The starting design is a nanobody directed at the UPF0301 protein ERX46_10745 from Crocinitomicaceae. Every structure here is computed, and every outcome reflects a model's assessment of the interface, not a measurement.

Target sequence: MAIDLSFENKRKPRKGRVLISDPFSKDDYFGRSVVYMCDYNSEGTFGFVLTNFLDIDLSEVAKNFPDVGANIGIGGPVQTENIFFIHTLGDGLPGSIEVDDGIYIGGDYDLLTEQLNDGTADPSKVRFFLGYSGWDPGQLEEEINRNNWIVAPVLNPLEIMDTSITDIWQRFMKREGKKYDILSRAPIDFNDN

Starting nanobody: QVQLQESGGGLVQAGGSLRLSCKASGISVSRSEITWYRQAPGKERELVALIDGMGIIKTVDSVKGRFTISRDNVQNTVYLEMNNLKPEDTAVYYCNAERMLSGVQYWGQGTQVTVSS

Structure prediction before any mutation:
């Protein structure tokens, strides 16, 4: 009996869903990663890698970054000198746009930092990133067609916002069913020759 | 062909308000960093406010609390709402769009704002 280890996407991409990377990808940056899609349309896609973290306290080296002990993500290779954020502060941060299910992107950065510094905003409701991930029109669809990603829903905001979770890729794989749970436990070189 | 068209400038008394518009064609404001710059006579052009492709908004200290940048993705337009205007705000205001990923920039022709005392 042959074991089916195929990694095949069955869902359409859309904003507010995640991309789960192929367990056997040789991509040093995106291998075994999960990407939260903040936008998806005919002009392309952008989002943040959830699985990579900065190991430096950004408040000690970046002017105007709040000293709240935030775990800073490495969101992708584009504009890595720039800080981005998503949040669940809703109406509390003017100018932001809802992505999906109470997760927002953007808004007034100066006001956000003031609210974090004076304690009126809950830092656990904000997730910061350096850089972002981007796809030109048609690029993400091509990568999905090559089985580089599968698409999965976000079932609650904490799956995205809780930076204490260290096994995000494995959790999403396990949630996708028994085949994907098994794939998540295979060594990365399983299909190498 | 990418074009940026600023409008909404004019003459206003100190303490007054204006709303500038930057209407884009050939480029999506939701996939661009849009920056308002201004240049007073004899001075260097300076950044006023921006909204990036992720919707992050930053405003310079000299206009903070008085100027608000916003984006309408349906109309493909970015606005600069200017309140409590001062004579020091007198300048030509320019819209700049930087396309995400490629980084290619485009400029509008500018709109004059004159604030009389």
């Amino acid at each position: 009996m042959a074991i089916d280890l195929s990694f095949e996407n069955k869902r359409k991409p859309r904003k507010g869903r995640v991309l789960i990377s192929d367990p056997f990808s040789k991509d040093d940056y995106f291998g075994r990663s999960v990407v939260y899609m903040c936008d998806y349309n005919s002009e392309g896609t952008f989002g943040f890698v959830l699985t990579n973290f900065l190991d430096i306290d950004l408040s000690e080296v970046a002017k105007n970054f709040p000293d709240v002990g935030a775990n800073i993500g490495i969101g992708g290779p584009v504009q890595t000198e720039n800080i981005f954020f998503i949040h669940t502060l809703g109406d509390g941060l003017p100018g932001s746009i809802e992505v999906d299910d109470g997760i927002y992107i953007g808004g007034d950065y100066d006001l956000l930092t003031e609210q974090l510094n004076d304690g009126t905003a809950d830092p656990s409701k904000v997730r910061f990133f350096l850089g972002y991930s981007g796809w030109d029109p048609g690029q993400l669809e091509e990568e999905i067609n090559r089985n580089n990603w599968i698409v999965a829903p976000v079932l609650n905001p904490l799956e995205i916002m809780d930076t204490s979770i260290t096994d995000i890729w494995q959790r999403f794989m396990k949630r996708e069913g028994k085949k994907y749970d098994i794939l998540s436990r295979a060594p990365i070189d399983f299909n190498d020759n | 062909q990418v074009q940026l068209q600023e409008s909404g400038g004019g003459l206003v008394q100190a303490g007054g308000s204006l709303r500038l518009s930057c209407k884009a064609s050939g480029i999506s404001v939701s996939r661009s960093e849009i920056t308002w710059y201004r240049q007073a006579p004899g001075k260097e052009r300076e950044l006023v406010a921006l909204i990036d492709g992720m919707g992050i908004i930053k405003t310079v200290d000299s206009v903070k609390g008085r100027f608000t940048i916003s984006r309408d993705n349906v109309q493909n337009t970015v606005y600069l709402e200017m309140n409590n205007l001062k004579p020091e705000d007198t300048a030509v205001y320019y819209c700049n769009a930087e396309r995400m990923l490629s980084g290619v920039q485009y400029w509008g022709q500018g709109t004059q704002v004159t604030v009389s005392s």

Residues are numbered sequentially along each chain, not by an antibody scheme. The binder's CDR2 sets M54 among the target's F46, F48, F84, I105 and Y132, while its G55 and I57 pair backbone to backbone with the target around G107. In CDR1, S28 and R31 meet a polar stretch of the target from D39 to G44. In CDR3, M100 and L101 lean on the target's Y132. Each candidate is built from and compared with the reference, the best design so far, and all mutations are in the binder.

Is Q105E likely to improve, impair or maintain binding?

Prediction: it likely impairs it. Neither glutamine nor glutamate at this CDR3 position touches the target consistently, so contacts do not explain the loss. The starting design remains the reference.

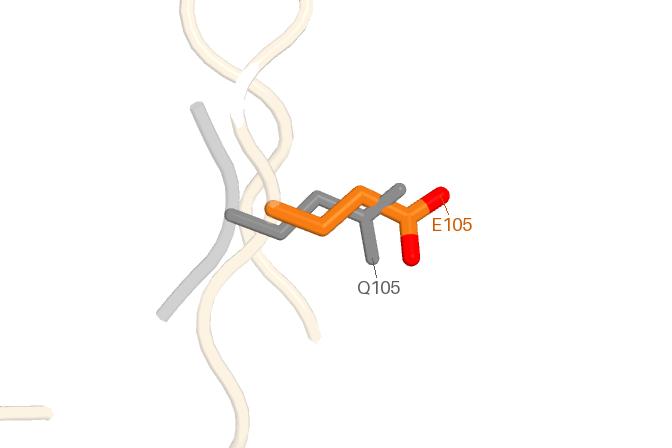
Q105E, with the old side chain gray and the new one orange; target residues, blue in close-ups, are too distant to appear. The close-ups each come from a single predicted structure, whose polar contacts are dashed; the text goes by what most predictions agree on, which may be fewer bonds.

Do S28H and R31N leave binding intact?

Prediction: no, they impair it severely. H28 still reaches the target's E43 and adds N41 and S42. N31 keeps a hydrogen bond to the target's N41 but loses arginine's salt bridge to D39 and its bonds to the backbone of E43 and G44. A short, neutral amide plausibly serves this acidic patch poorly, though the histidine may share the blame. Both are dropped.

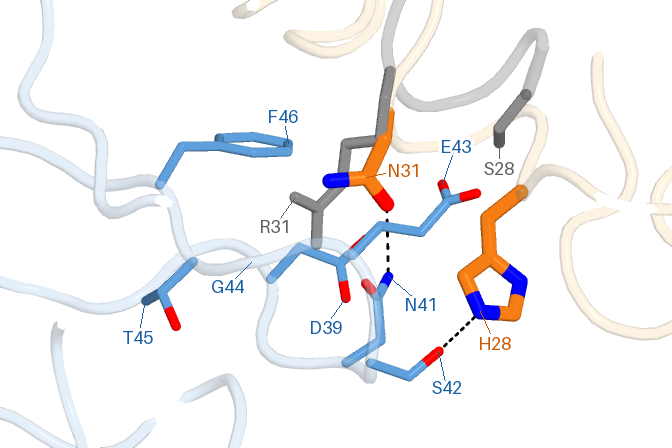
S28H and R31N beside target residues D39, N41, S42 and E43.

Do D52T and M54L weaken the interaction?

Prediction: yes, greatly, and the model cannot place the binder reliably. In the reference, D52 only grazes the target's F84, while M54 occupies the aromatic pocket. Branched leucine may fit there less well than flexible methionine, but the two CDR2 changes cannot be separated. The reference stands.

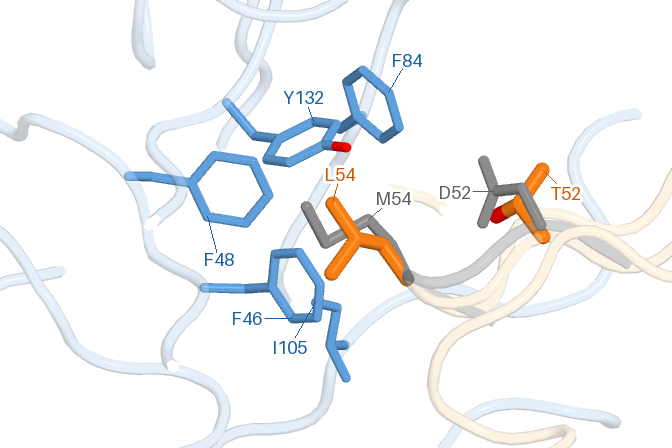
D52T and M54L, with target residues F46, F48, F84 and Y132.

Is there any binding penalty from M54F and S102D?

Prediction: none; they bring a gain. F54 keeps the target's F46, F48, F84 and Y132, trades I105 for C38, and adds a backbone hydrogen bond to G106. The binder's L101 meanwhile loses its packing against the target's V78 and Y132. Position 102 in CDR3 has no lasting contact either way, so a ring nestling among rings is the likelier cause, though it is not isolated here. This candidate becomes the reference.

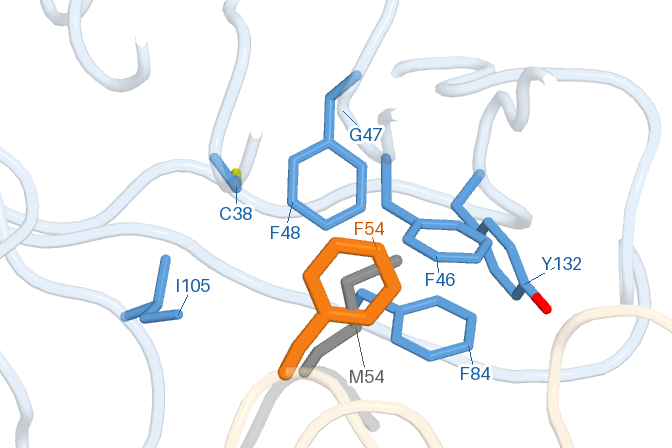
M54F among target residues C38, F46, F48, F84 and Y132.

What do D52F and I56R do to the strength of the complex?

Prediction: they weaken it sharply, leaving no trustworthy docked arrangement. The binder's I56 rests against the target's F84 and F85, a greasy surface that probably suits a charged arginine badly. A bulky ring at 52 could also crowd that F84. Neither is kept.

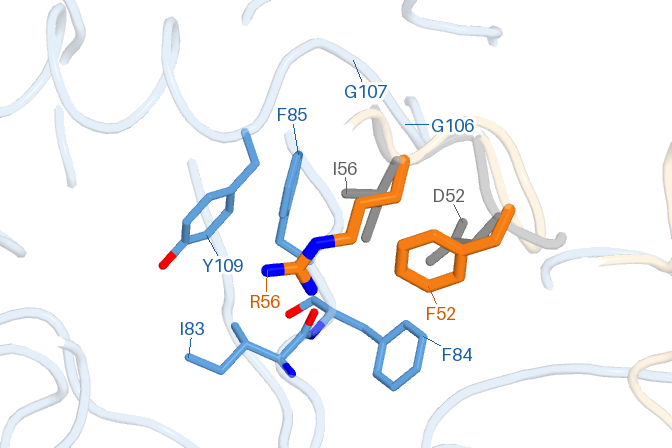
D52F and I56R laid onto the earlier design's pose, near target residues F84, F85 and Y109.

Would F54L and I57V improve, impair or maintain binding?

Prediction: they likely impair it badly, and the binder's position becomes uncertain. Leucine removes the ring from the pocket. I57 bonds to the target's G107 and Y109 through its backbone, which valine could in principle do too, so suspicion leans toward position 54 without proof. The reference is unchanged.

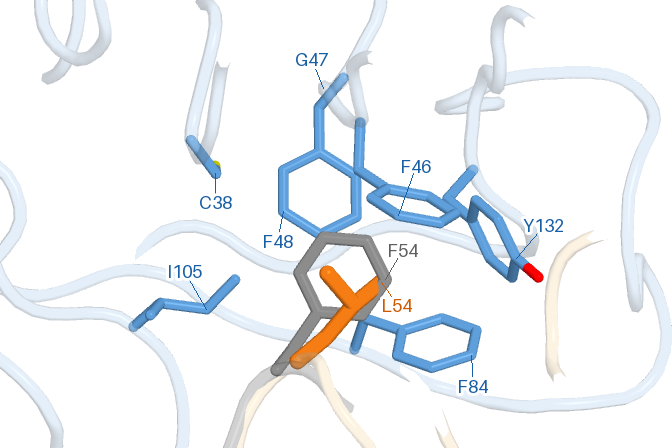
F54L, with target residues C38, F46, F48 and F84.

Does binding stay intact with F54V and I57F?

Prediction: no, it is impaired. V54 touches the target's F46, F84 and I105 but misses C38, F48 and Y132, and the backbone bond to G106 goes. F57 preserves its backbone pairing and adds packing with the target's G95, G107 and D108, which apparently cannot offset an underfilled pocket. The pair is set aside.

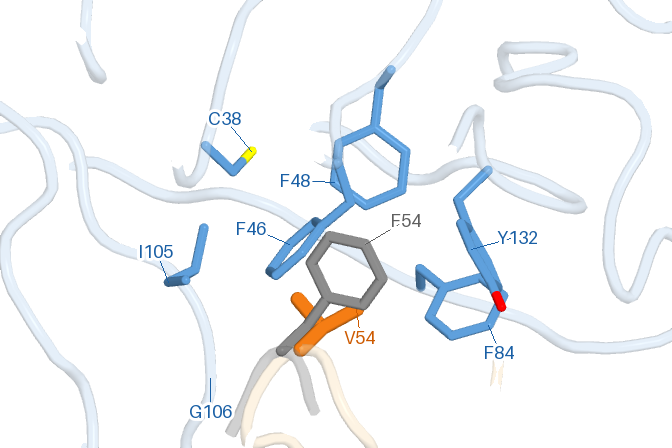
F54V, with target residues F46, F48, F84 and I105.

Is the interaction weakened by S28G and F54W?

Prediction: yes, by a wide margin, with no dependable binding geometry. Glycine lacks the hydroxyl that serine can offer the target's E43, and tryptophan may be too large for the pocket. Either could be responsible, and neither is retained.

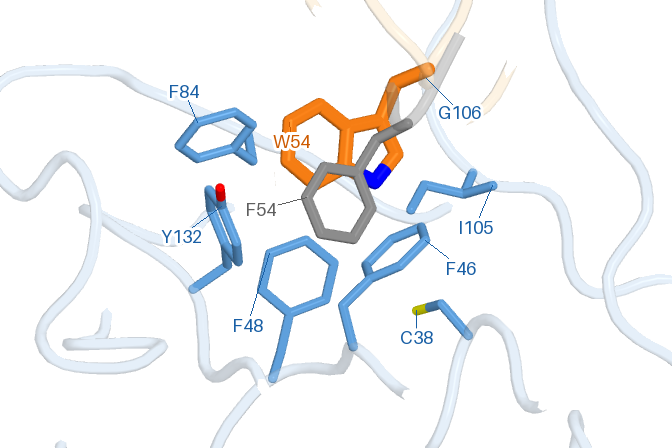
F54W, with target residues F46, F48, F84 and Y132.

Do S28Y and R31S carry a binding penalty?

Prediction: yes, a heavy one, and the model settles on no clear placement. Serine has neither the charge nor the reach with which R31 engages the target's D39, N41, E43 and G44. Tyrosine also puts bulk where a small residue meets the target's E43. The reference keeps its CDR1.

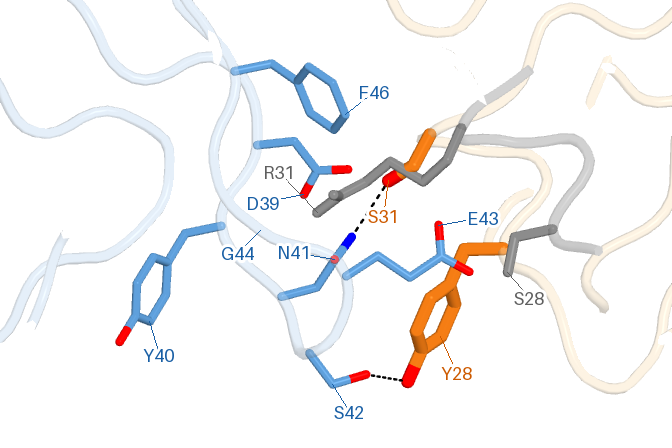
S28Y and R31S beside target residues D39, N41, S42 and E43.

How do R31S and I56R affect the strength of the complex?

Prediction: they weaken it greatly, again without a credible docking. The pair removes the salt-bridge partner of the target's D39 and introduces charge at the position facing its F84 and F85. Each mutation has appeared in another losing pair, but neither alone, so their shares are unknown. Both are discarded.

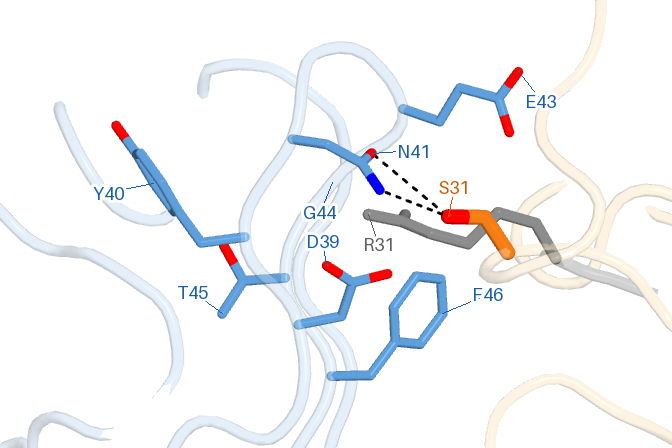
R31S, with target residues D39, N41, E43 and G44.

Estimate whether I57V and L101Y improve, impair or maintain binding.

Prediction: they likely impair it severely, and the complex is poorly defined. In this reference, the binder's L101 lies against the target's D136, and tyrosine may not fit that space. Yet I57V now features in a second large loss, so trimming this backbone-paired residue may be less harmless than it looks. The reference holds.

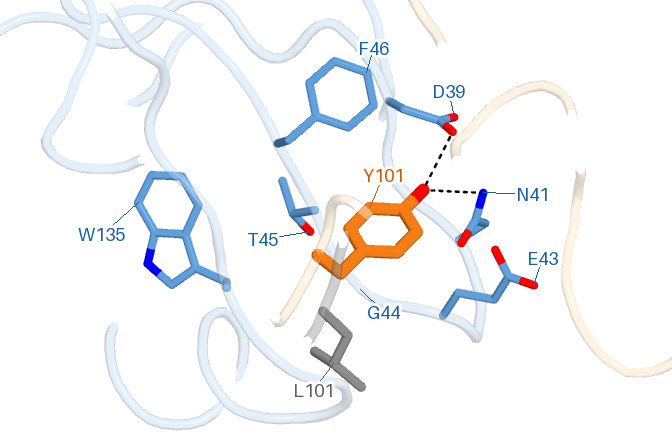
L101Y, with target residues including E43, F46 and W135.

Do R31W and F54L leave binding intact?

Prediction: no, it suffers greatly, and the binder finds no convincing seat. Tryptophan cannot form a salt bridge with the target's D39, and leucine gives up the ring beside its F46 and F84. Disturbing both anchors probably explains the loss. Neither mutation goes forward.

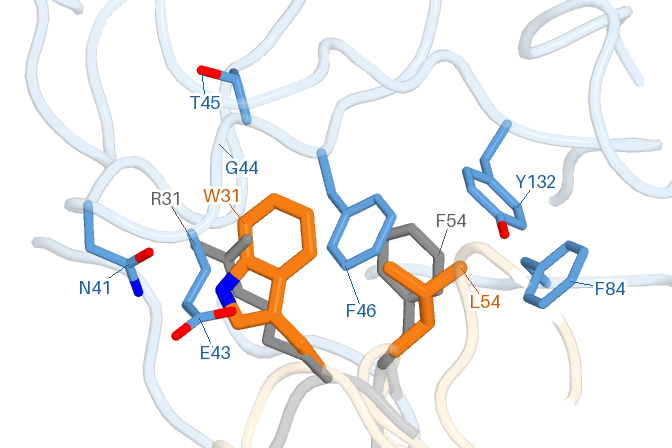
R31W and F54L, with target residues N41, E43, F46 and F84.

Does G55A weaken the interaction?

Prediction: no, the interaction tightens. A55 keeps the backbone hydrogen bond to the target's G107, and its methyl group now meets I97 on a target strand. This lone mutation seems to fill a small hydrophobic gap, and it may also steady CDR2. It joins the reference.

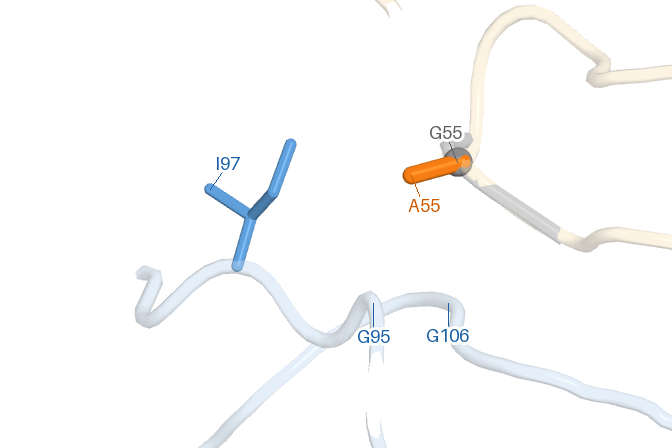
G55A beside target residues G95, I97 and G106.

Any binding penalty from A55T and I56H?

Prediction: yes, a large one. T55 retains alanine's contacts with the target's I97 and G107. H56, however, leaves the target's F84 and F85 for Y109, against which the binder's K58 no longer rests. The lost hydrophobic packing points to histidine, although threonine is not cleared. The reference stays.

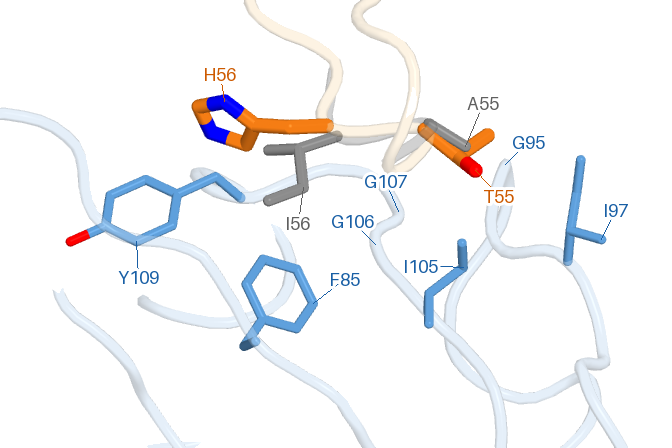
A55T and I56H, with target residues F85, I97, G107 and Y109.

What does F54T do to the strength of the complex?

Prediction: it weakens it. Like valine, threonine reaches the target's F46, F84 and I105, but loses C38, F48, Y132 and the backbone bond to G106. As a single mutation, it shows directly that the model prefers phenylalanine here, probably because the ring spans the pocket. F54 is kept.

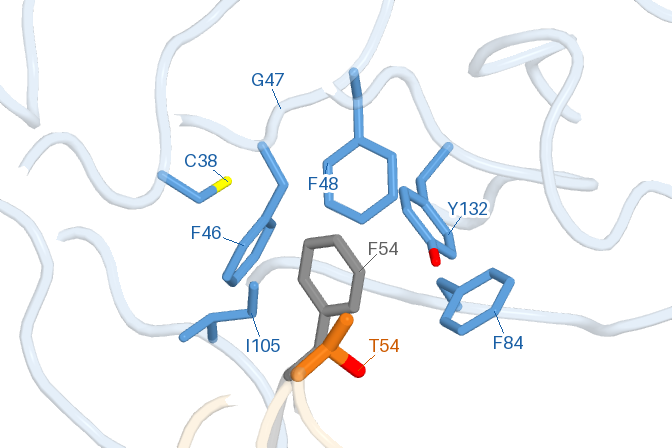
F54T among target residues F46, F48, F84 and I105.

Should I56V and R99K improve, impair or maintain binding?

Prediction: they likely improve it. V56 still lies against the target's F84 and F85, and position 99 in CDR3 makes no regular contact before or after. The binder's I57 now nestles against the target's G107, and its L101 touches V78 and bonds through its backbone to Y132. The loops may be settling more closely, but neither mutation can be credited alone. Both are carried forward.

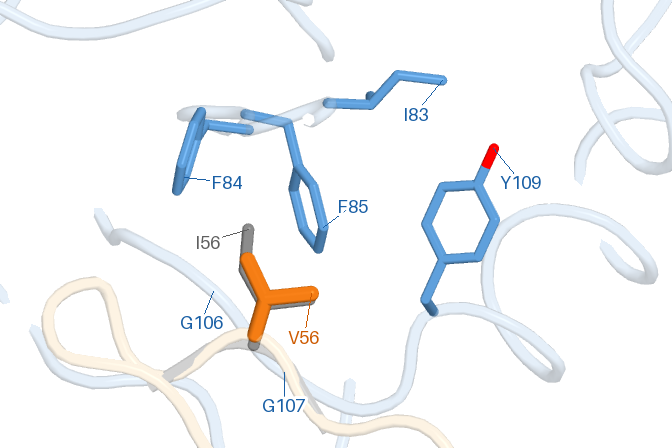
I56V beside target residues F84, F85 and Y109.

This candidate is the best overall. It carries M54F, G55A, I56V, R99K and S102D, and is predicted to bind far better than the start, with a confidently modelled interface.

Final nanobody: QVQLQESGGGLVQAGGSLRLSCKASGISVSRSEITWYRQAPGKERELVALIDGFAVIKTVDSVKGRFTISRDNVQNTVYLEMNNLKPEDTAVYYCNAEKMLDGVQYWGQGTQVTVSS

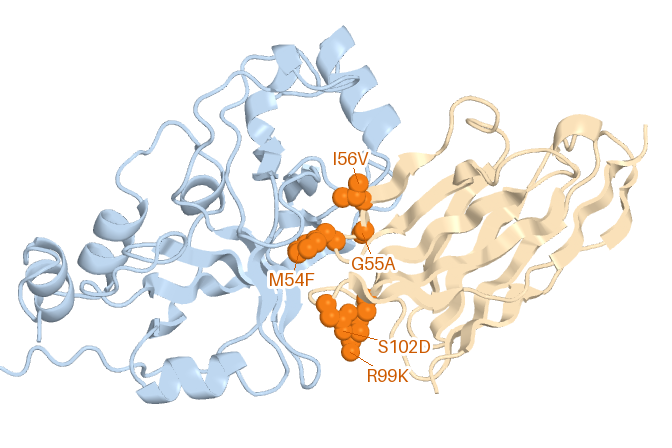
The final complex, with the target pale blue, the binder pale orange and side chains that differ from the start as orange spheres.

For this target, the predictions favor a hydrophobic CDR2. They put phenylalanine at binder position 54, in the target's pocket of C38, F46, F48, F84 and Y132, alanine at 55 against I97, and a compact aliphatic residue at 56 against F84 and F85. Binder I57 maintains backbone pairing with the target's G107 and Y109. On either side, they favor keeping the binder's R31 and S28 at the target's acidic D39 and E43, and its M100 and L101 against the target's F46 and Y132.

They argue against replacing R31, shrinking or enlarging F54, putting arginine or histidine at 56, and introducing Q105E. Most of these warnings come from paired mutations, so only those against F54T and Q105E rest on a change made alone.